Biochemist: The target is ferredoxin from candidate division MSBL1.

Target sequence: MAEVSIDQDTCTGCGTCAALCGDVFEIGSAGKAQLVEEYQGDDPASGTVPDDIGCTQTGADSCPVNAITVE

Starting minibinder: SPKIIVVLRQPDGTLAAVPAIIDEDGRAVVPPEAVEAFRNNVAGTELAEEAERILEITVEVVEESGDRLDEAVADELRRRLAPFDGVTVELKQ

Predicted starting complex, target first:
């Protein structure tokens, strides 16, 4: 399990993370990146993702403003 | 696994980004889905023509590299993309 967090204030809403890893990331109604519902913790911007999803780090690294952390 | 991110900052402050990655076969690629996201971010703006030039150059340089995404590839992109305002190139390890 990987812990994923998204700084939505920093996020510009470009959608690149969702394009590379739509299994994990989506653009929410506010126009900001968030986790898909099944991986959300207490809020849409953080949660835990199974390690066998192979695109999580690639999606995160694609962020041009480095708003996504995978731990 | 190294990644290169080509970023276009538009006059209104919005960003369009297109990544290059190493695929499962070990080849440097610009994923088609990322190309489409880049296009969507510039659609309807005066930069749409320049954005297509930026994509074309990015794909060309990445394909020429074969299996590498390193500082040399990033520097070649910076040289080829220098005529375009607002473009930056990041190498991430």
């Amino acid at each position: 399990m990987a812990e994923v967090s998204i700084d939505q204030d920093t996020c510009t809403g470009c959608g690149t993370c969702a394009a590379l890893c739509g299994d994990v990331f989506e653009i929410g109604s506010a126009g900001k990146a968030q986790l898909v519902e099944e991986y959300q913790g207490d809020d849409p911007a953080s949660g835990t993702v199974p390690d066998d999803i192979g695109c999580t780090q690639t999606g995160a690294d694609s962020c041009p403003v480095n708003a996504i952390t995978v731990e | 696994s190294p990644k290169i991110i080509v970023v276009l900052r538009q006059p209104d402050g919005t960003l369009a980004a297109v990544p290059a990655i190493i695929d499962e076969d070990g080849r440097a690629v610009v994923p088609p889905e990322a190309v489409e996201a880049f296009r969507n971010n510039v659609a309807g703006t005066e930069l749409a023509e320049e954005a297509e030039r930026i994509l074309e150059i990015t794909v060309e340089v990445v394909e020429e590299s074969g299996d590498r995404l390193d500082e040399a590839v990033a520097d070649e992109l910076r040289r080829r993309l220098a005529p375009f305002d607002g473009v930056t190139v990041e190498l991430k390890q």

Structural biologist: Every structure and binding outcome here is computed rather than measured.

Biochemist: Binder R53, in helix 2, has no steady target contact. Does R53E confer improved predicted recognition?

Structural biologist: No, it worsens sharply, and no reliable pose emerges. Contacts don't explain this, though the acidic target may disfavor added negative charge. We keep the starting design.

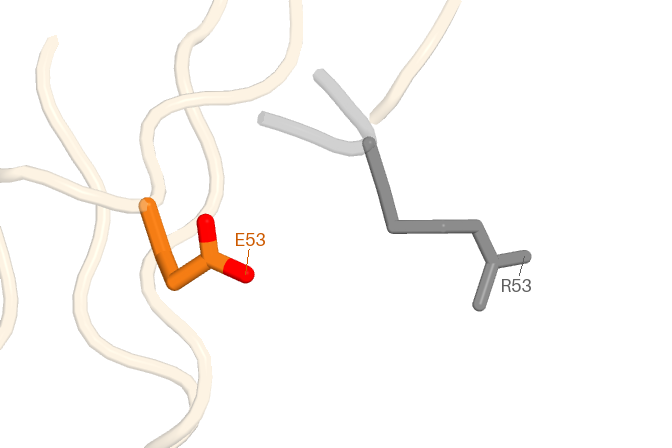
R53E overlaid on the earlier pose, with the old side chain gray, the new one orange and no target residue (blue in close-ups) near enough to draw. The close-ups each come from a single predicted structure, whose polar contacts are dashed; the text follows the consensus of the predictions, so the two can differ.

Biochemist: Binder P19, in strand 2, rests on target T16, L20 and S62, and binder E33, in helix 1, on target A19. Does P19A/E33K leave predicted binding intact?

Structural biologist: Yes, and improves it greatly, making this the running best. The alanine only grazes the proline's partners, while K33 still meets target A19. Alanine may relax the strand, and lysine may suit the acidic target, but neither mutation can be credited alone.

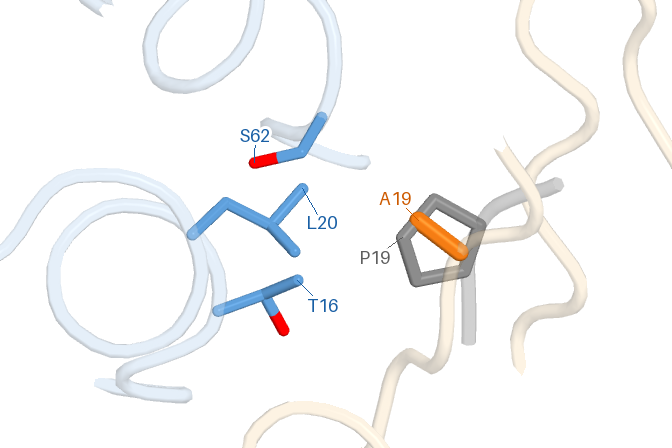
P19A with target T16, L20 and S62.

Biochemist: Binder A37, in helix 1, brushes target C14, G15 and A19. Does A37L show enhanced predicted affinity over the running best?

Structural biologist: No, diminished, so alanine stays. Leucine lies against target G15, but binder N41 stops packing on target C14. The extra bulk probably disturbs the neighboring fit.

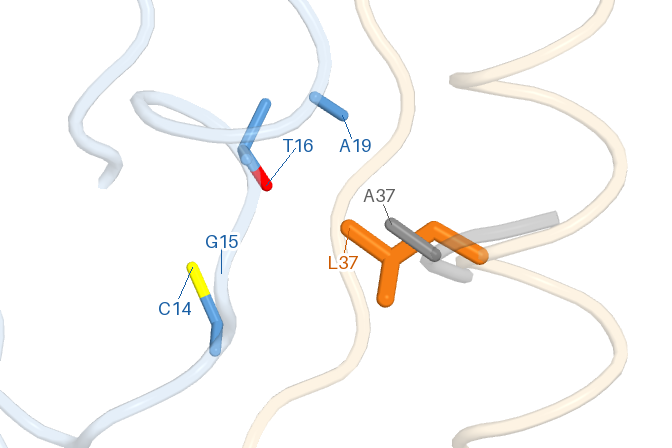
A37L with target C14, G15, T16 and A19.

Biochemist: Judge V59R, at a binder position in helix 2 without lasting target contact: does predicted binding drop?

Structural biologist: Yes, it drops, and we retain valine. Arginine finds no steady partner either, so contacts offer no explanation. Added positive charge apparently isn't enough by itself.

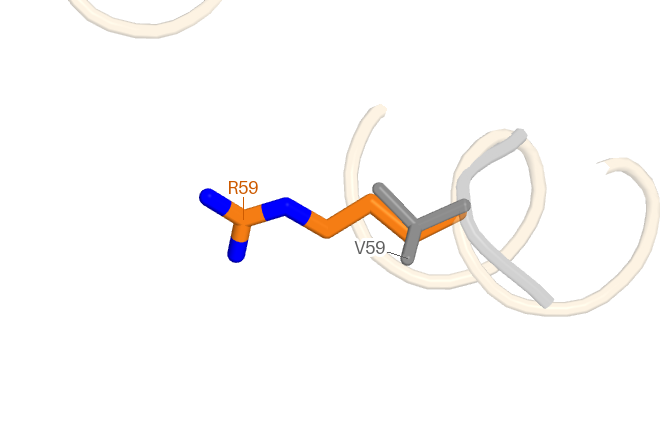
V59R, with no target residue near enough to draw.

Biochemist: Binder A17, in strand 2, sits against target P64 and makes a backbone hydrogen bond to target T16. Would A17F be a step backward?

Structural biologist: Yes, predicted binding worsens greatly, with no trustworthy pose, so A17 remains. A backbone this close to the target probably leaves no room for a ring.

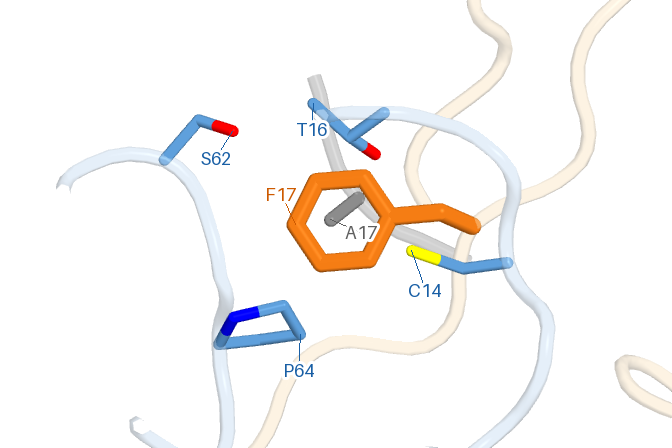
A17F with target C14, T16, S62 and P64.

Biochemist: Binder K3, in strand 1, leans on target T58 and D61, forming a salt bridge with D61. Is K3I predicted to bind worse than the running best?

Structural biologist: No, better, and it becomes the running best. Isoleucine gives up the salt bridge and packs against target D61 and S62. An exposed charge pair may be worth less than a compact nonpolar contact, and branched side chains suit strands.

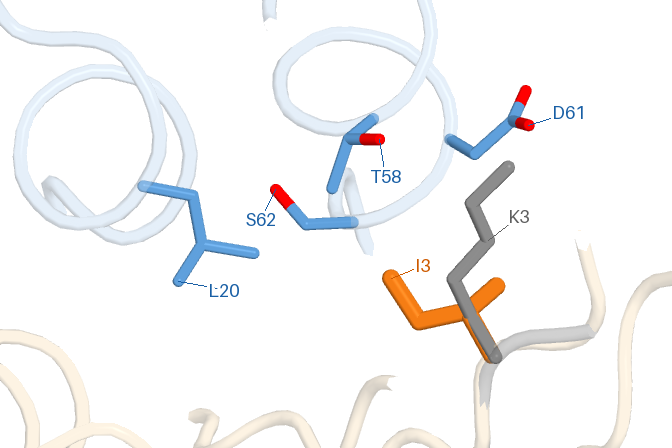
K3I with target L20, T58, D61 and S62.

Biochemist: Binder I21, in strand 2, only skims target L20 and T58. Does I21L improve predicted recognition?

Structural biologist: No, recognition worsens, so I21 stays. Leucine does settle against target L20, but perhaps supports the strand less well than isoleucine, which branches nearer the backbone.

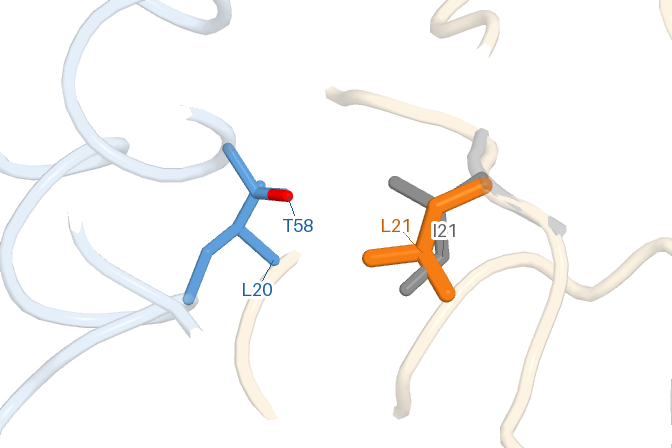
I21L with target L20 and T58.

Biochemist: Binder K33 lies against target A19. Does K33F leave predicted binding intact?

Structural biologist: No, it impairs it severely, and lysine stays. Phenylalanine touches the same alanine, so the contacts don't account for the loss. Lysine's charge or flexibility may matter.

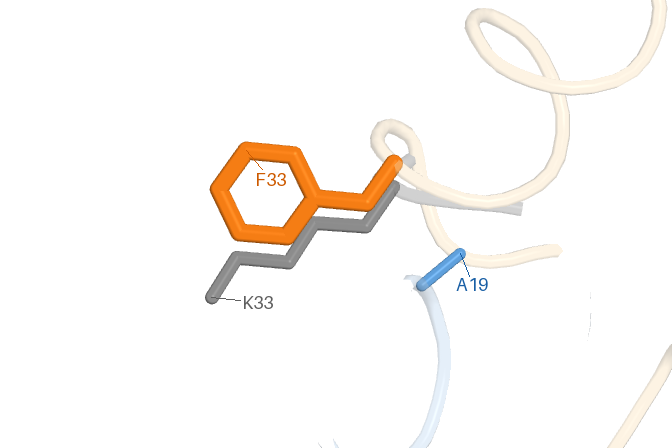
K33F with target A19.

Biochemist: Binder N41, in helix 1, packs against target C14 and hydrogen-bonds to its backbone, while binder E90, in strand 4, grazes target P64. Does N41F/E90F enhance predicted affinity?

Structural biologist: No, it is diminished, and neither mutation is kept. F41 covers target G13 and C14 without the hydrogen bond, and F90 has no steady contact. Binder L15 gains a backbone hydrogen bond to target T12, and binder I21 packs on target L20. Losing the asparagine's bond may hurt, but the mutations can't be separated.

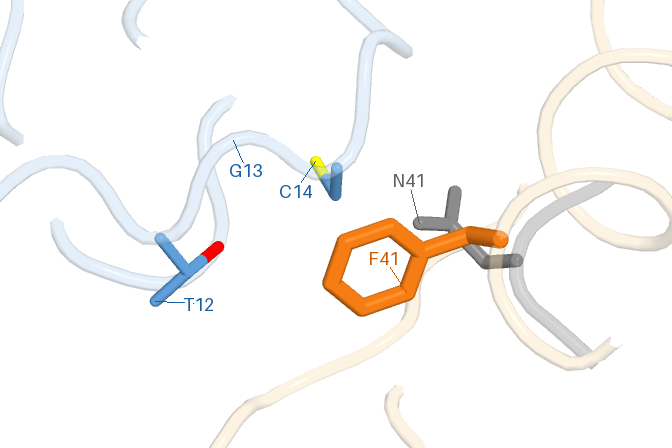
N41F with target T12, G13 and C14.

Biochemist: Binder I3 rests against target D61 and S62. Judge I3H: does predicted binding drop?

Structural biologist: Yes, steeply, so I3 stays. Histidine meets target T58 and D61, hydrogen-bonding to D61. Binder R9 gains a hydrogen bond to the backbone of target P64, and binder A19 presses on target L20. But binder K92 loses its hydrogen bonds to target D61, C63 and N66, which probably outweighs those gains.

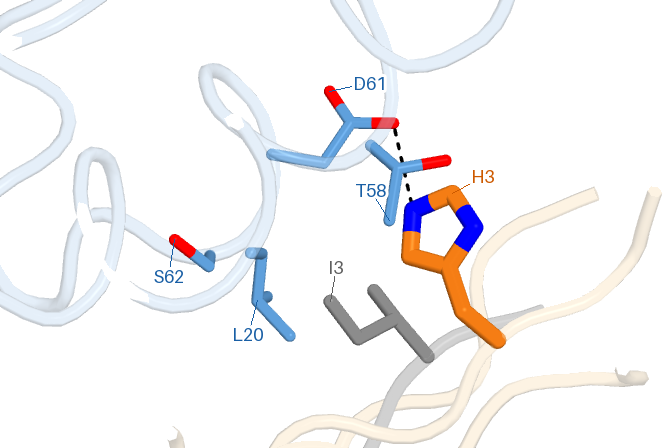
I3H with target L20, T58, D61 and S62.

Biochemist: In the running best, binder K92, in strand 4, hydrogen-bonds to target N66 and the backbone of D61 and C63. Would K92I be a step backward?

Structural biologist: Yes, predicted binding worsens greatly, and we keep lysine. Isoleucine merely rests on target D61. Binder I3 shifts from target S62 to T58, and binder A19 and I21 lean on target L20. That packing seemingly can't replace the lysine's hydrogen bonds.

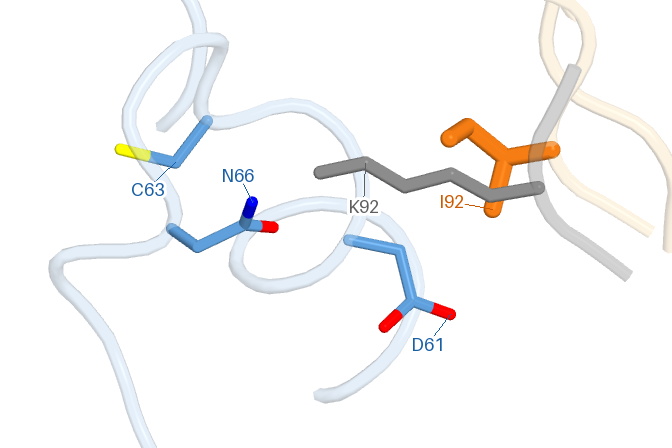
K92I with target D61, C63 and N66.

Biochemist: Binder E90 makes only glancing contact with target P64. Is E90Q predicted to bind worse than the running best?

Structural biologist: No, better, so we carry it forward. Glutamine packs against target P64 and hydrogen-bonds to its backbone, and binder I5 now reaches P64 too. The likely reason is that an amide can donate to a backbone carbonyl, which a charged glutamate cannot.

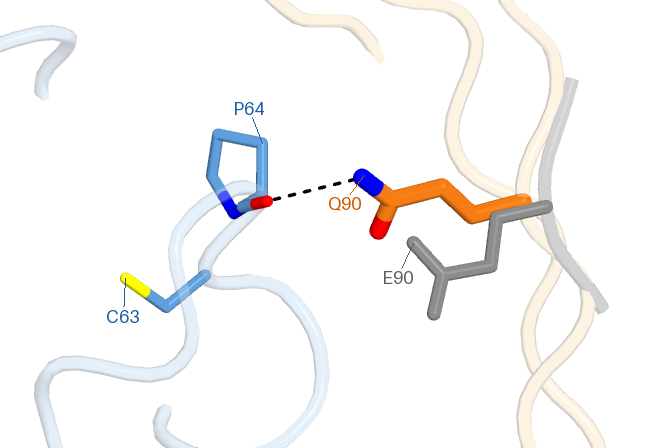
E90Q with target C63 and P64.

Biochemist: Binder K92 now packs against target D61 besides making its hydrogen bonds. Does K92L confer improved predicted recognition?

Structural biologist: No, recognition worsens sharply, with no dependable pose, so K92 remains. Like isoleucine, leucine has no side-chain donor, which this site appears to need.

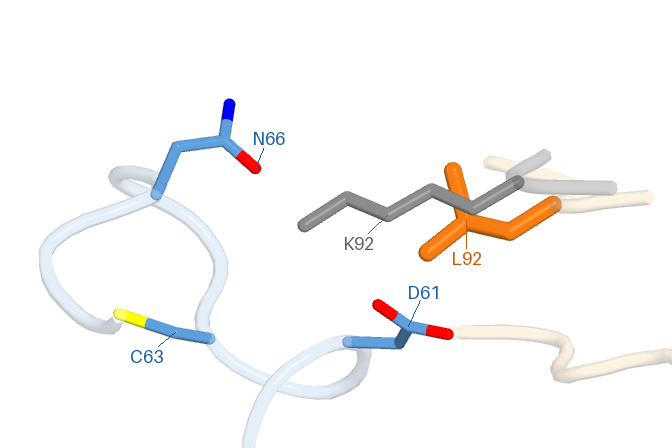
K92L with target D61, C63 and N66.

Biochemist: In strand 2, binder L15 lies on target T12 and P64, and binder I21 brushes target L20 and T58. Does L15K/I21S leave predicted binding intact?

Structural biologist: No, it impairs it heavily, and both are discarded. No reliable pose emerges. Putting polar side chains at these positions may weaken the nonpolar face, though either mutation could be responsible.

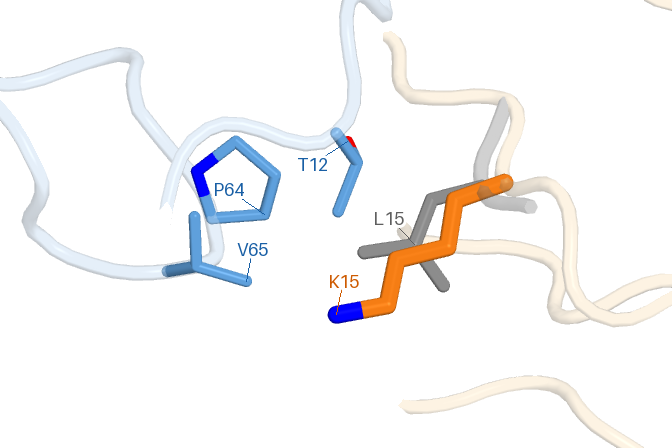
L15K overlaid on the earlier pose, with target T12, P64 and V65.

Biochemist: Binder K92 offers a positive charge to its partners, target D61, C63 and N66. Does K92R show enhanced predicted affinity?

Structural biologist: No, greatly diminished, so lysine stays. Arginine hydrogen-bonds to the same residues but no longer packs on target D61. That hardly explains so large a loss; perhaps its broad, flat tip fits less well than lysine's compact one.

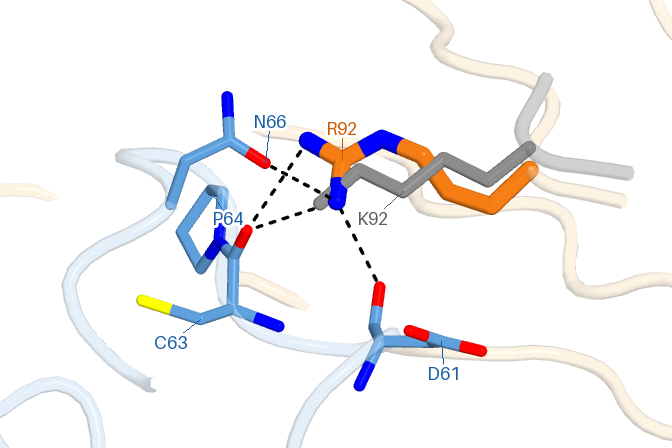
K92R with target D61, C63, P64 and N66.

Biochemist: Binder P31, in a loop, sits against target L20. Judge P31K: does predicted binding drop?

Structural biologist: Yes, drastically, leaving no credible pose, and we keep P31. Proline probably both stiffens the loop and gives target L20 a nonpolar partner.

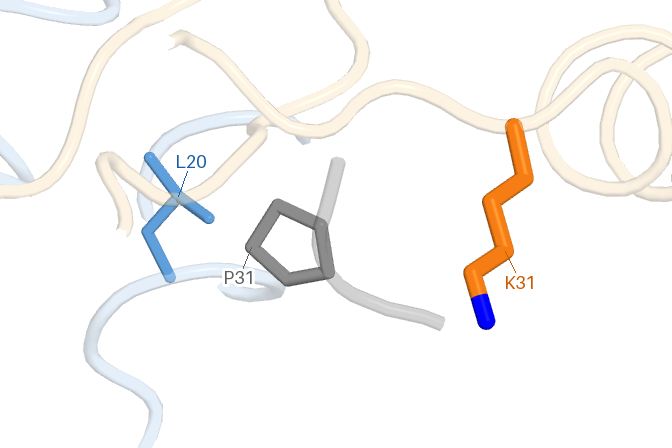
P31K overlaid on the earlier pose, with target L20.

Biochemist: Binder K92 still reaches target D61, C63 and N66. Would K92W be a step backward?

Structural biologist: Yes, predicted binding worsens greatly, and the pose is uncertain, so K92 stays. A bulky, neutral ring presumably can't reproduce the lysine's close polar fit.

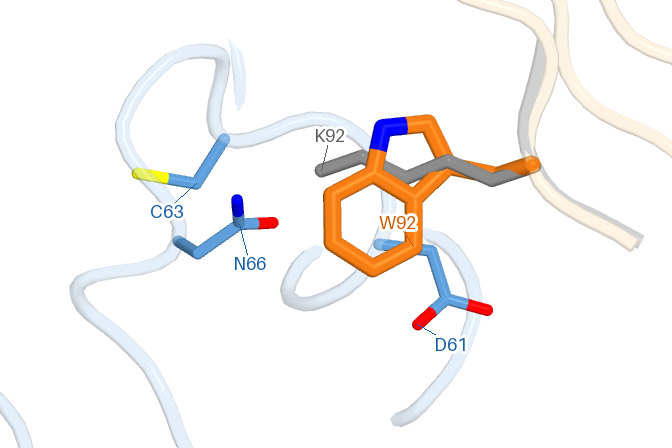
K92W overlaid on the earlier pose, with target D61, C63 and N66.

Biochemist: Which design comes out best overall?

Structural biologist: The one carrying K3I/P19A/E33K/E90Q. It is predicted to bind far better than the start, with a confidently modelled interface.

Final sequence: SPIIIVVLRQPDGTLAAVAAIIDEDGRAVVPPKAVEAFRNNVAGTELAEEAERILEITVEVVEESGDRLDEAVADELRRRLAPFDGVTVQLKQ

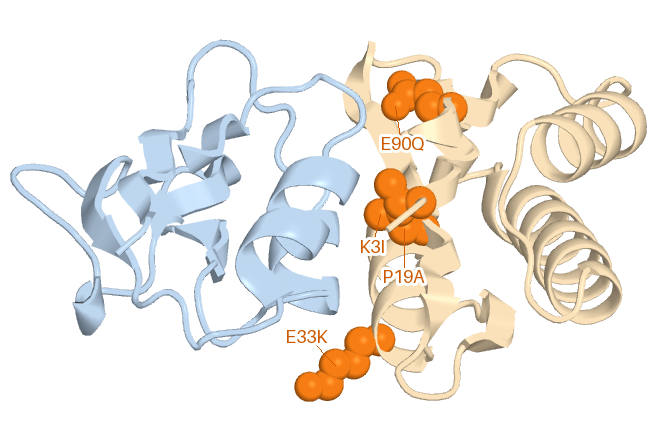
The final complex, with the target pale blue, the binder pale orange and side chains that differ from the start as orange spheres.

Biochemist: What does this target want from a binder?

Structural biologist: The predictions favor nonpolar side chains around target P64, supplied by binder I5, V7, L15 and a small A17 whose backbone bonds to target T16. Binder I3 packs on target D61, and binder P31 on target L20.

They also favor well-placed donors facing the target's backbone: binder N41 at target C14, binder Q90 at target P64, and especially binder K92 at target D61 and C63, where it also reaches N66. No replacement tried for that lysine comes close. Binder A19 and K33 are favored as a pair.

The models argue against bulk at binder positions 17 and 37, phenylalanine at 33, histidine at 3, leucine at 21 and lysine at 31. They also favor keeping binder R53 and V59, although neither steadily touches the target.